The target is a pyruvate kinase alpha/beta domain-containing protein from an uncultured Methanobrevibacter species.

Target sequence: MESTIDYTKHTAYKGTIGISDTIARLVIAAVEYSDIKLIVAPTMTGFTARKISNFRPNPIILACCPSKHIAEKVVLNFGVKAVITETFKSMDEMGENIKKIVLKEFDLNKGDLIVITGGFPLGETTSTNSIRIVEI

Starting minibinder sequence: SEEELVQRLAERIWPEFERYAKNGDLRGLRRLLQELYAGLGGFPPKEAISIFRQIMLVNVQRFRREVRPSAELDDQVVDVIWDLVDEMDAANQ

Predicted structure:
Amino acid sequence: MESTIDYTKHTAYKGTIGISDTIARLVIAAVEYSDIKLIVAPTMTGFTARKISNFRPNPIILACCPSKHIAEKVVLNFGVKAVITETFKSMDEMGENIKKIVLKEFDLNKGDLIVITGGFPLGETTSTNSIRIVEI
Amino acid sequence: SEEELVQRLAERIWPEFERYAKNGDLRGLRRLLQELYAGLGGFPPKEAISIFRQIMLVNVQRFRREVRPSAELDDQVVDVIWDLVDEMDAANQ
């Protein structure tokens, strides 16, 4: 096979860190190929928002944080804004709450596209492993 | 007020913050920021860390506006601050 790029340079853990880095790259691709108005990253530690920020995407990155402590840390990253939210219990609940937040707090209109990262399955403590493109 | 303290301390450390950060002197930056945090020892640890992060936000935003660093340098400066906050959190557990 190819003696390729040492993929250990891309992750410290092939599972968790590798998946989060992969998700960040997929977000960037979505932004490049679709008219994404906002990137939404529900995050317990800020790590996913930080990884996305490193790519310098054009849309604002909205981190949905569990506490003021995390919010104050993650807003240090370029292009990141934060809101403090409760943990969502389902994908539907997450989508509906995010729609309300973004329509209230951002200059977005119905029909605009956003990308939302998430952990699947919901209701478990998992790192970010999915993305959704949502029309608001 | 807390906001006035944050602004005053951000302004006080700005010349050294800018110099270390724009030159990529991350050790100097780290030392400066450790000394800043030590100076907040009169506050409960949770409040001191919050004040520290607020000062960091003011000066990071100023760094972006006035110096306009490369993405790599910006990320390196932010990483120093993240590491320090993580250390402060661990020390106060």

All structures and changes in binding described here are computed predictions, and none has been confirmed by measurement.

Trial 1 makes two swaps in the binder, R to F at position 64 and D to E at position 75. R64, in helix 3, hydrogen-bonds to the backbone of target L76 and rests against target F78, while D75, in helix 4, forms a salt bridge with target R56. Predicted affinity decreases sharply. F64 lies against target N77 and F78 but cannot donate the hydrogen bond, and E75 gives up the salt bridge for a hydrogen bond to target N54. Either loss could contribute.

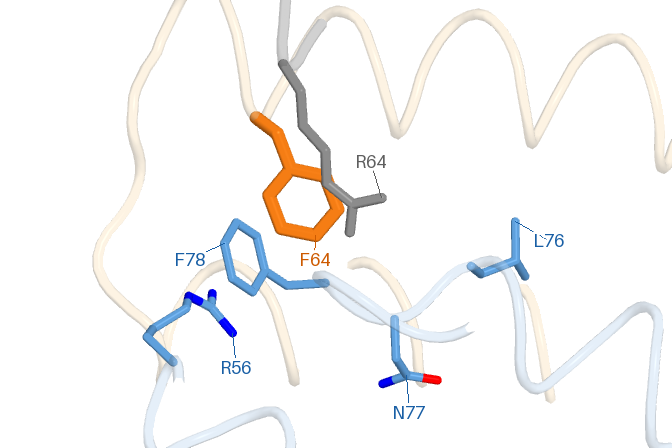
R to F at position 64 near target R56, L76, N77 and F78, with the old side chain gray, the new one orange and target residues blue. Dashes in these pictures mark polar contacts in a single prediction; the discussion ignores those that don't recur across predictions.

Trial 2 changes R to G at position 68, a binder loop site with no stable target contact. Predicted affinity is about the same, and the starting design remains the running best. G68 makes no stable contact either, so this side chain appears dispensable.

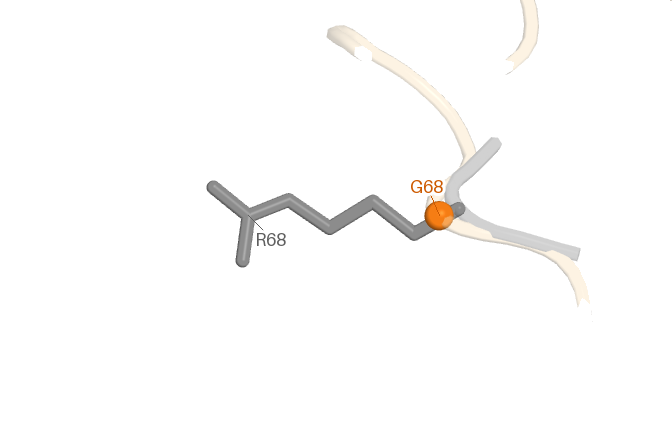
R to G at position 68, with no target residue close enough to draw.

Trial 3 combines V to L at position 78 with D to L at position 89, both in helix 4. V78 sits against target L76 and N77, and D89 hydrogen-bonds to target H69. By the model, this variant is much less likely to bind. Both leucines keep the same neighbors, but the hydrogen bond to H69 disappears and binder A71 loses its hold on target R56. The larger residue at 78 may displace the helix, although the swaps cannot be separated.

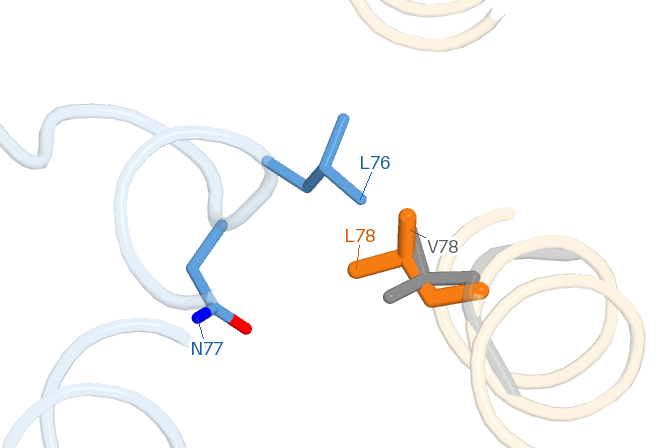
V to L at position 78 beside target L76 and N77, with the old binder superposed on the new pose.

Trial 4 swaps R to N at position 64, replacing the arginine that reaches target F78 and the L76 backbone. Predicted affinity barely moves, and the swap is not kept. N64 still meets F78 without the backbone hydrogen bond, while binder D75 gains a salt bridge to target R50. That hydrogen bond therefore seems inessential here, and its loss alone is unlikely to explain trial 1.

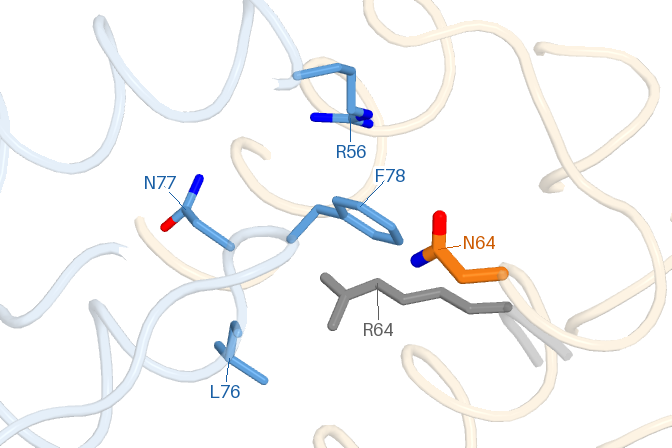
R to N at position 64, with target R56, L76, N77 and F78.

Trial 5 pairs S to N at position 50 with V to A at position 78. S50, in helix 3, hydrogen-bonds to target E72, and V78 covers target L76 and N77. The variant is predicted to bind far worse. Both new side chains only graze those partners. Alanine probably leaves a gap in the packing, but the lost hydrogen bond may also matter.

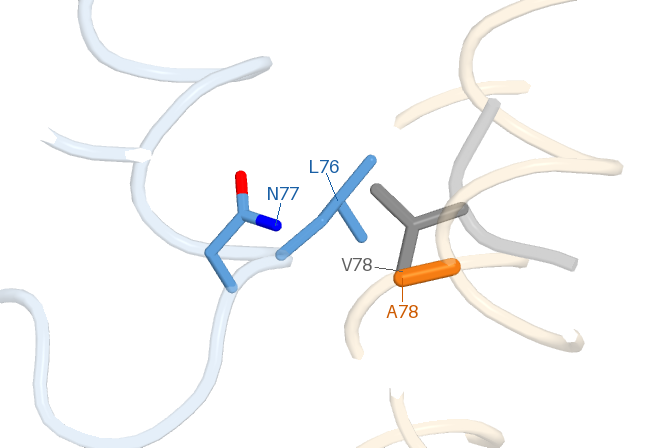
V to A at position 78, next to target L76 and N77.

Trial 6 changes R to Y at position 53, in helix 3. The arginine lies along target H69, E72 and K73, hydrogen-bonding to H69 and forming a salt bridge with E72. Predicted affinity increases, and this design becomes the running best. Y53 drops the polar links but keeps these neighbors and reaches target L76, which binder M56 now also touches. A less polar side chain may suit this surface better than a positive charge beside K73.

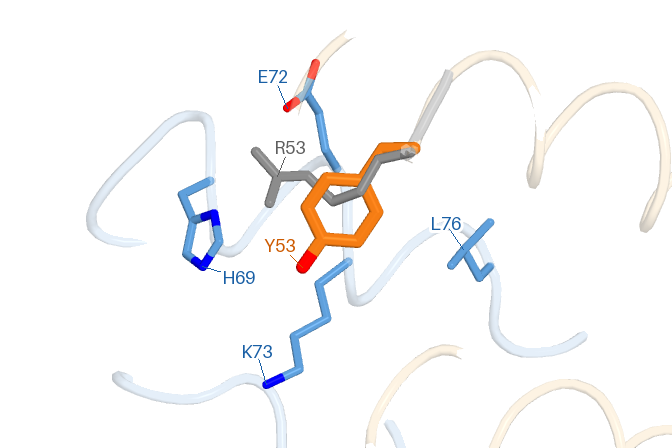
R to Y at position 53 among target H69, E72, K73 and L76.

Trial 7 swaps D to E at position 79, a helix 4 residue that forms a salt bridge with target R50. The model finds binding about as likely as for the running best, which stays. E79 preserves the bridge and adds some packing against R50, suggesting that this flexible partner accommodates either acid.

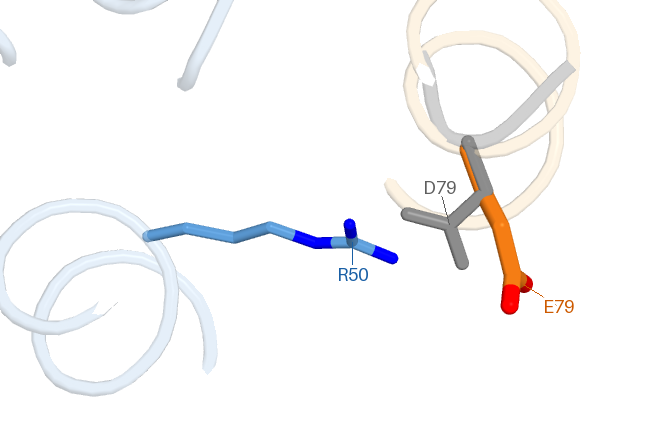
D to E at position 79, opposite target R50.

Trial 8 introduces Y to F at position 53 and D to P at position 75. Y53 contacts target H69, E72, K73 and L76, and D75 pairs with target R56. A large decrease in predicted affinity follows. F53 retains the tyrosine's contacts, whereas P75 has no lasting partner and binder A71 also lets go of R56. Proline, which removes the charge and can distort a helix, is the likelier cause, though it is not tested alone.

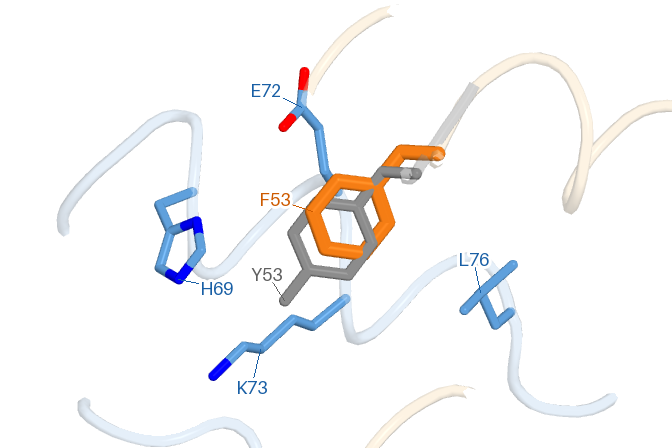
Y to F at position 53, with target H69, E72, K73 and L76.

Trial 9 makes the swaps M to Q at position 56 and D to L at position 75. M56, in helix 3, leans on target L76, and D75 is salt-bridged to target R56. The design is predicted to bind worse. Q56 scarcely reaches L76, and L75 rests against target N54 with no charge to offer R56. Weaker nonpolar packing and the missing bridge are both plausible causes.

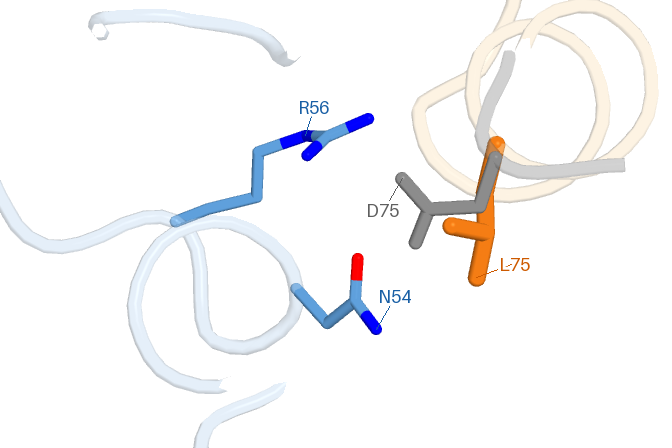
D to L at position 75 near target N54 and R56.

Trial 10 changes D to E at position 74, another helix 4 acid paired with target R56. Predicted affinity is essentially unchanged, and the swap is not carried forward. E74 maintains the salt bridge, which may be why it is tolerated even as binder V78 and W82 lose packing against target N77.

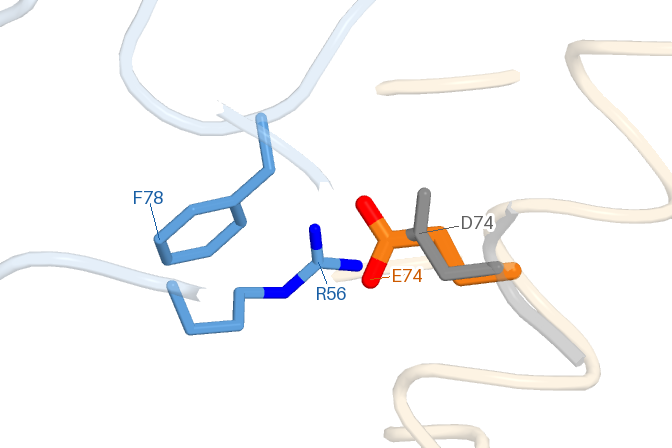
D to E at position 74, with target R56 and F78.

Trial 11 swaps R to T at position 64, where arginine contacts target F78 and the backbone of L76. The result is less likely to bind, by the model. T64 touches F78 without the hydrogen bond, as the tolerated asparagine did in the starting design. Here, however, binder M56 loses target L76, and binder V78 and W82 lose packing against target N77. Branched threonine may disturb the helix, but similar N77 losses were harmless in trial 10, so the explanation is uncertain.

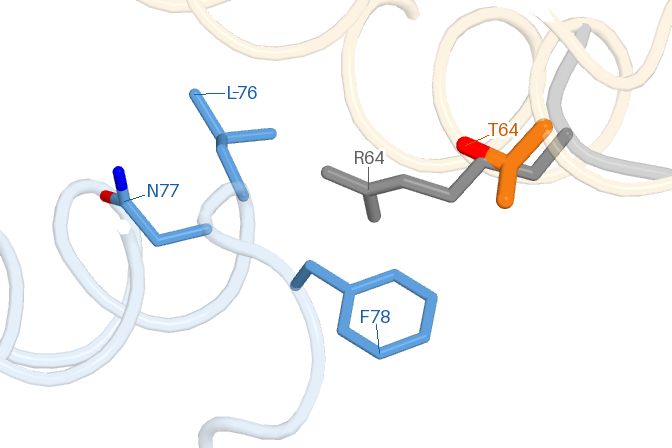
R to T at position 64 beside target L76, N77 and F78.

Trial 12 combines D to E at position 79 with D to Q at position 89. The aspartates make a salt bridge to target R50 and a hydrogen bond to target H69, respectively. No clear change in affinity is predicted, and neither swap is retained. Both interactions survive, with Q89 also resting against H69, which suggests that a neutral polar group can serve there.

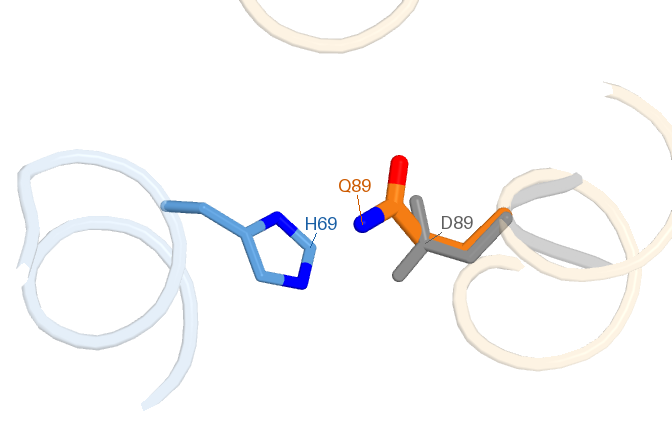
D to Q at position 89, facing target H69.

Trial 13 makes two swaps in helix 3, Y to L at position 53 and I to V at position 55. Y53 spans target H69, E72, K73 and L76, while I55 has no stable target contact. This design is predicted to bind better and becomes the running best, with both swaps. L53 contacts only E72 and K73, and V55 stays off the target. Binder V85 regains contact with K73, and binder D89 adds a salt bridge to K73 and packing against H69. The smaller leucine may let helix 4 settle closer, though an indirect contribution from V55 cannot be excluded.

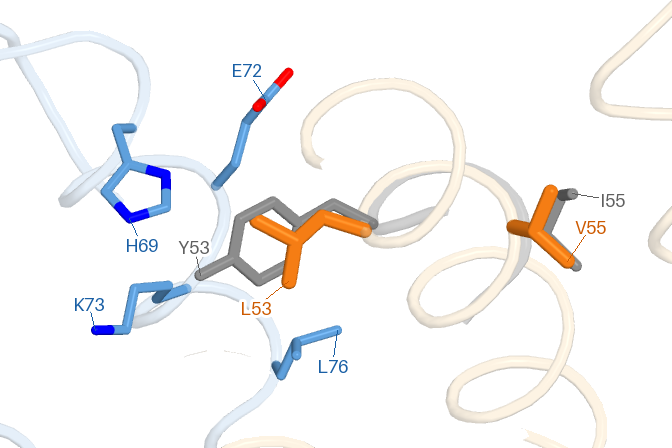
Y to L at position 53 and I to V at position 55, with target H69, E72, K73 and L76.

Trial 14 changes I to K at position 49, a helix 3 residue that only brushes target H69. Predicted affinity holds level, and the running best stands. K49 is just as marginal, so the position probably contributes little.

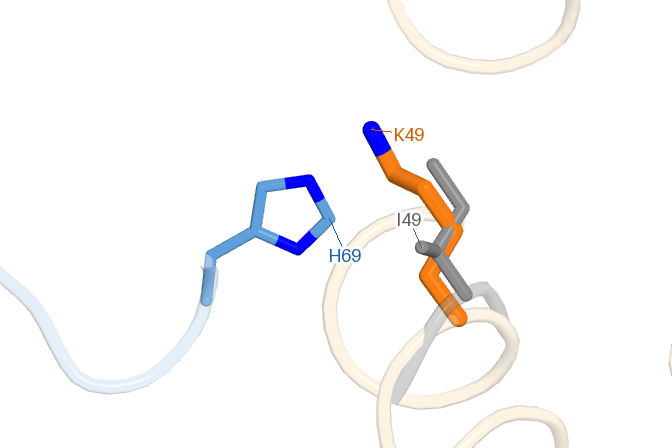
I to K at position 49 near target H69.

Trial 15 swaps L to I at position 53, where leucine lies against target E72 and K73. The variant is predicted to bind about equally well and is not adopted. I53 additionally reaches target L76, but binder M56 and I81 lose it, so packing appears to be redistributed without a net gain.

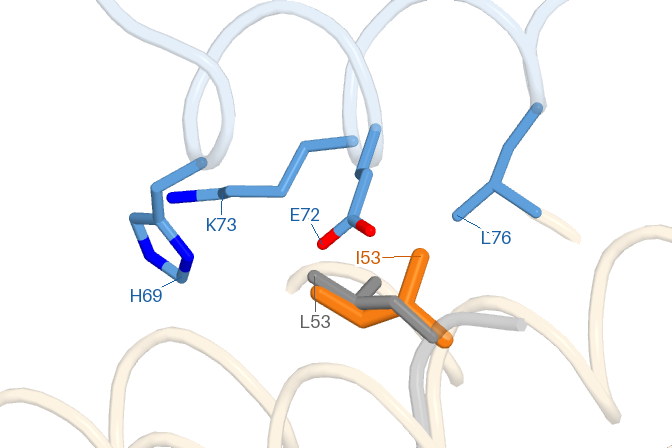
L to I at position 53 among target H69, E72, K73 and L76.

Trial 16 pairs V to Q at position 78 with V to M at position 85, both in helix 4. V78 contacts target L76 and N77, and V85 contacts target K73. Predicted affinity decreases. Q78 hydrogen-bonds to the L76 backbone and M85 extends to L76, yet binder I81 loses L76, binder W82 loses target G46, and binder D86 loses its salt bridge to K73. One or both longer side chains may crowd their neighbors.

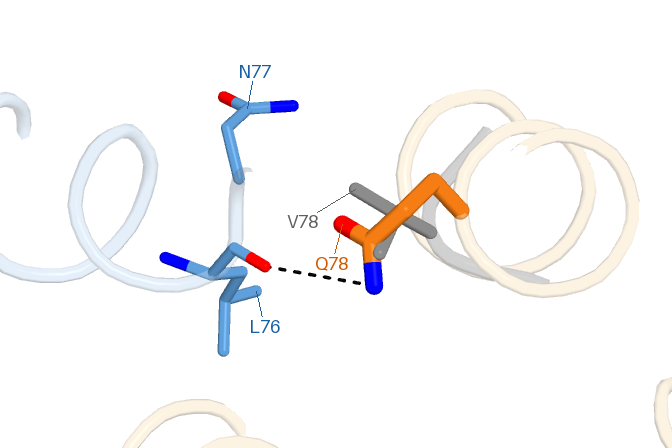
V to Q at position 78, next to target L76 and N77.

The best design overall comes from trial 13 and differs from the start by R to L at position 53 and I to V at position 55. It is predicted to bind far better than the start, with a confidently modelled interface.

Final sequence: SEEELVQRLAERIWPEFERYAKNGDLRGLRRLLQELYAGLGGFPPKEAISIFLQVMLVNVQRFRREVRPSAELDDQVVDVIWDLVDEMDAANQ

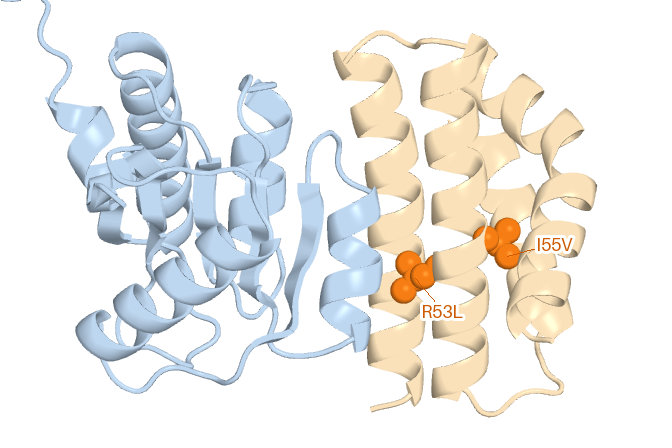
The final complex, with the target pale blue, the binder pale orange and the side chains that differ from the start as orange spheres.

The predictions favor a nonpolar center on binder helices 3 and 4, with M56, L57, V78 and I81 around target L76 and W82 against target G46, R50, K73 and V74. At binder position 53 they favor an uncharged, largely nonpolar side chain over arginine, with leucine and isoleucine comparable. Acids border this center: binder D74 and D75 pair with target R56, D79 with R50, and D86 and D89 with K73. Glutamate is tolerated at binder positions 74 and 79, and glutamine at 89, while binder S50 supplies a hydrogen bond to target E72. Binder position 64 accepts arginine or asparagine but disfavors threonine, and positions 49 and 68 appear permissive. The predictions argue against replacing binder D75 or V78, since every variant doing so is expected to bind worse, although each also carries a second swap.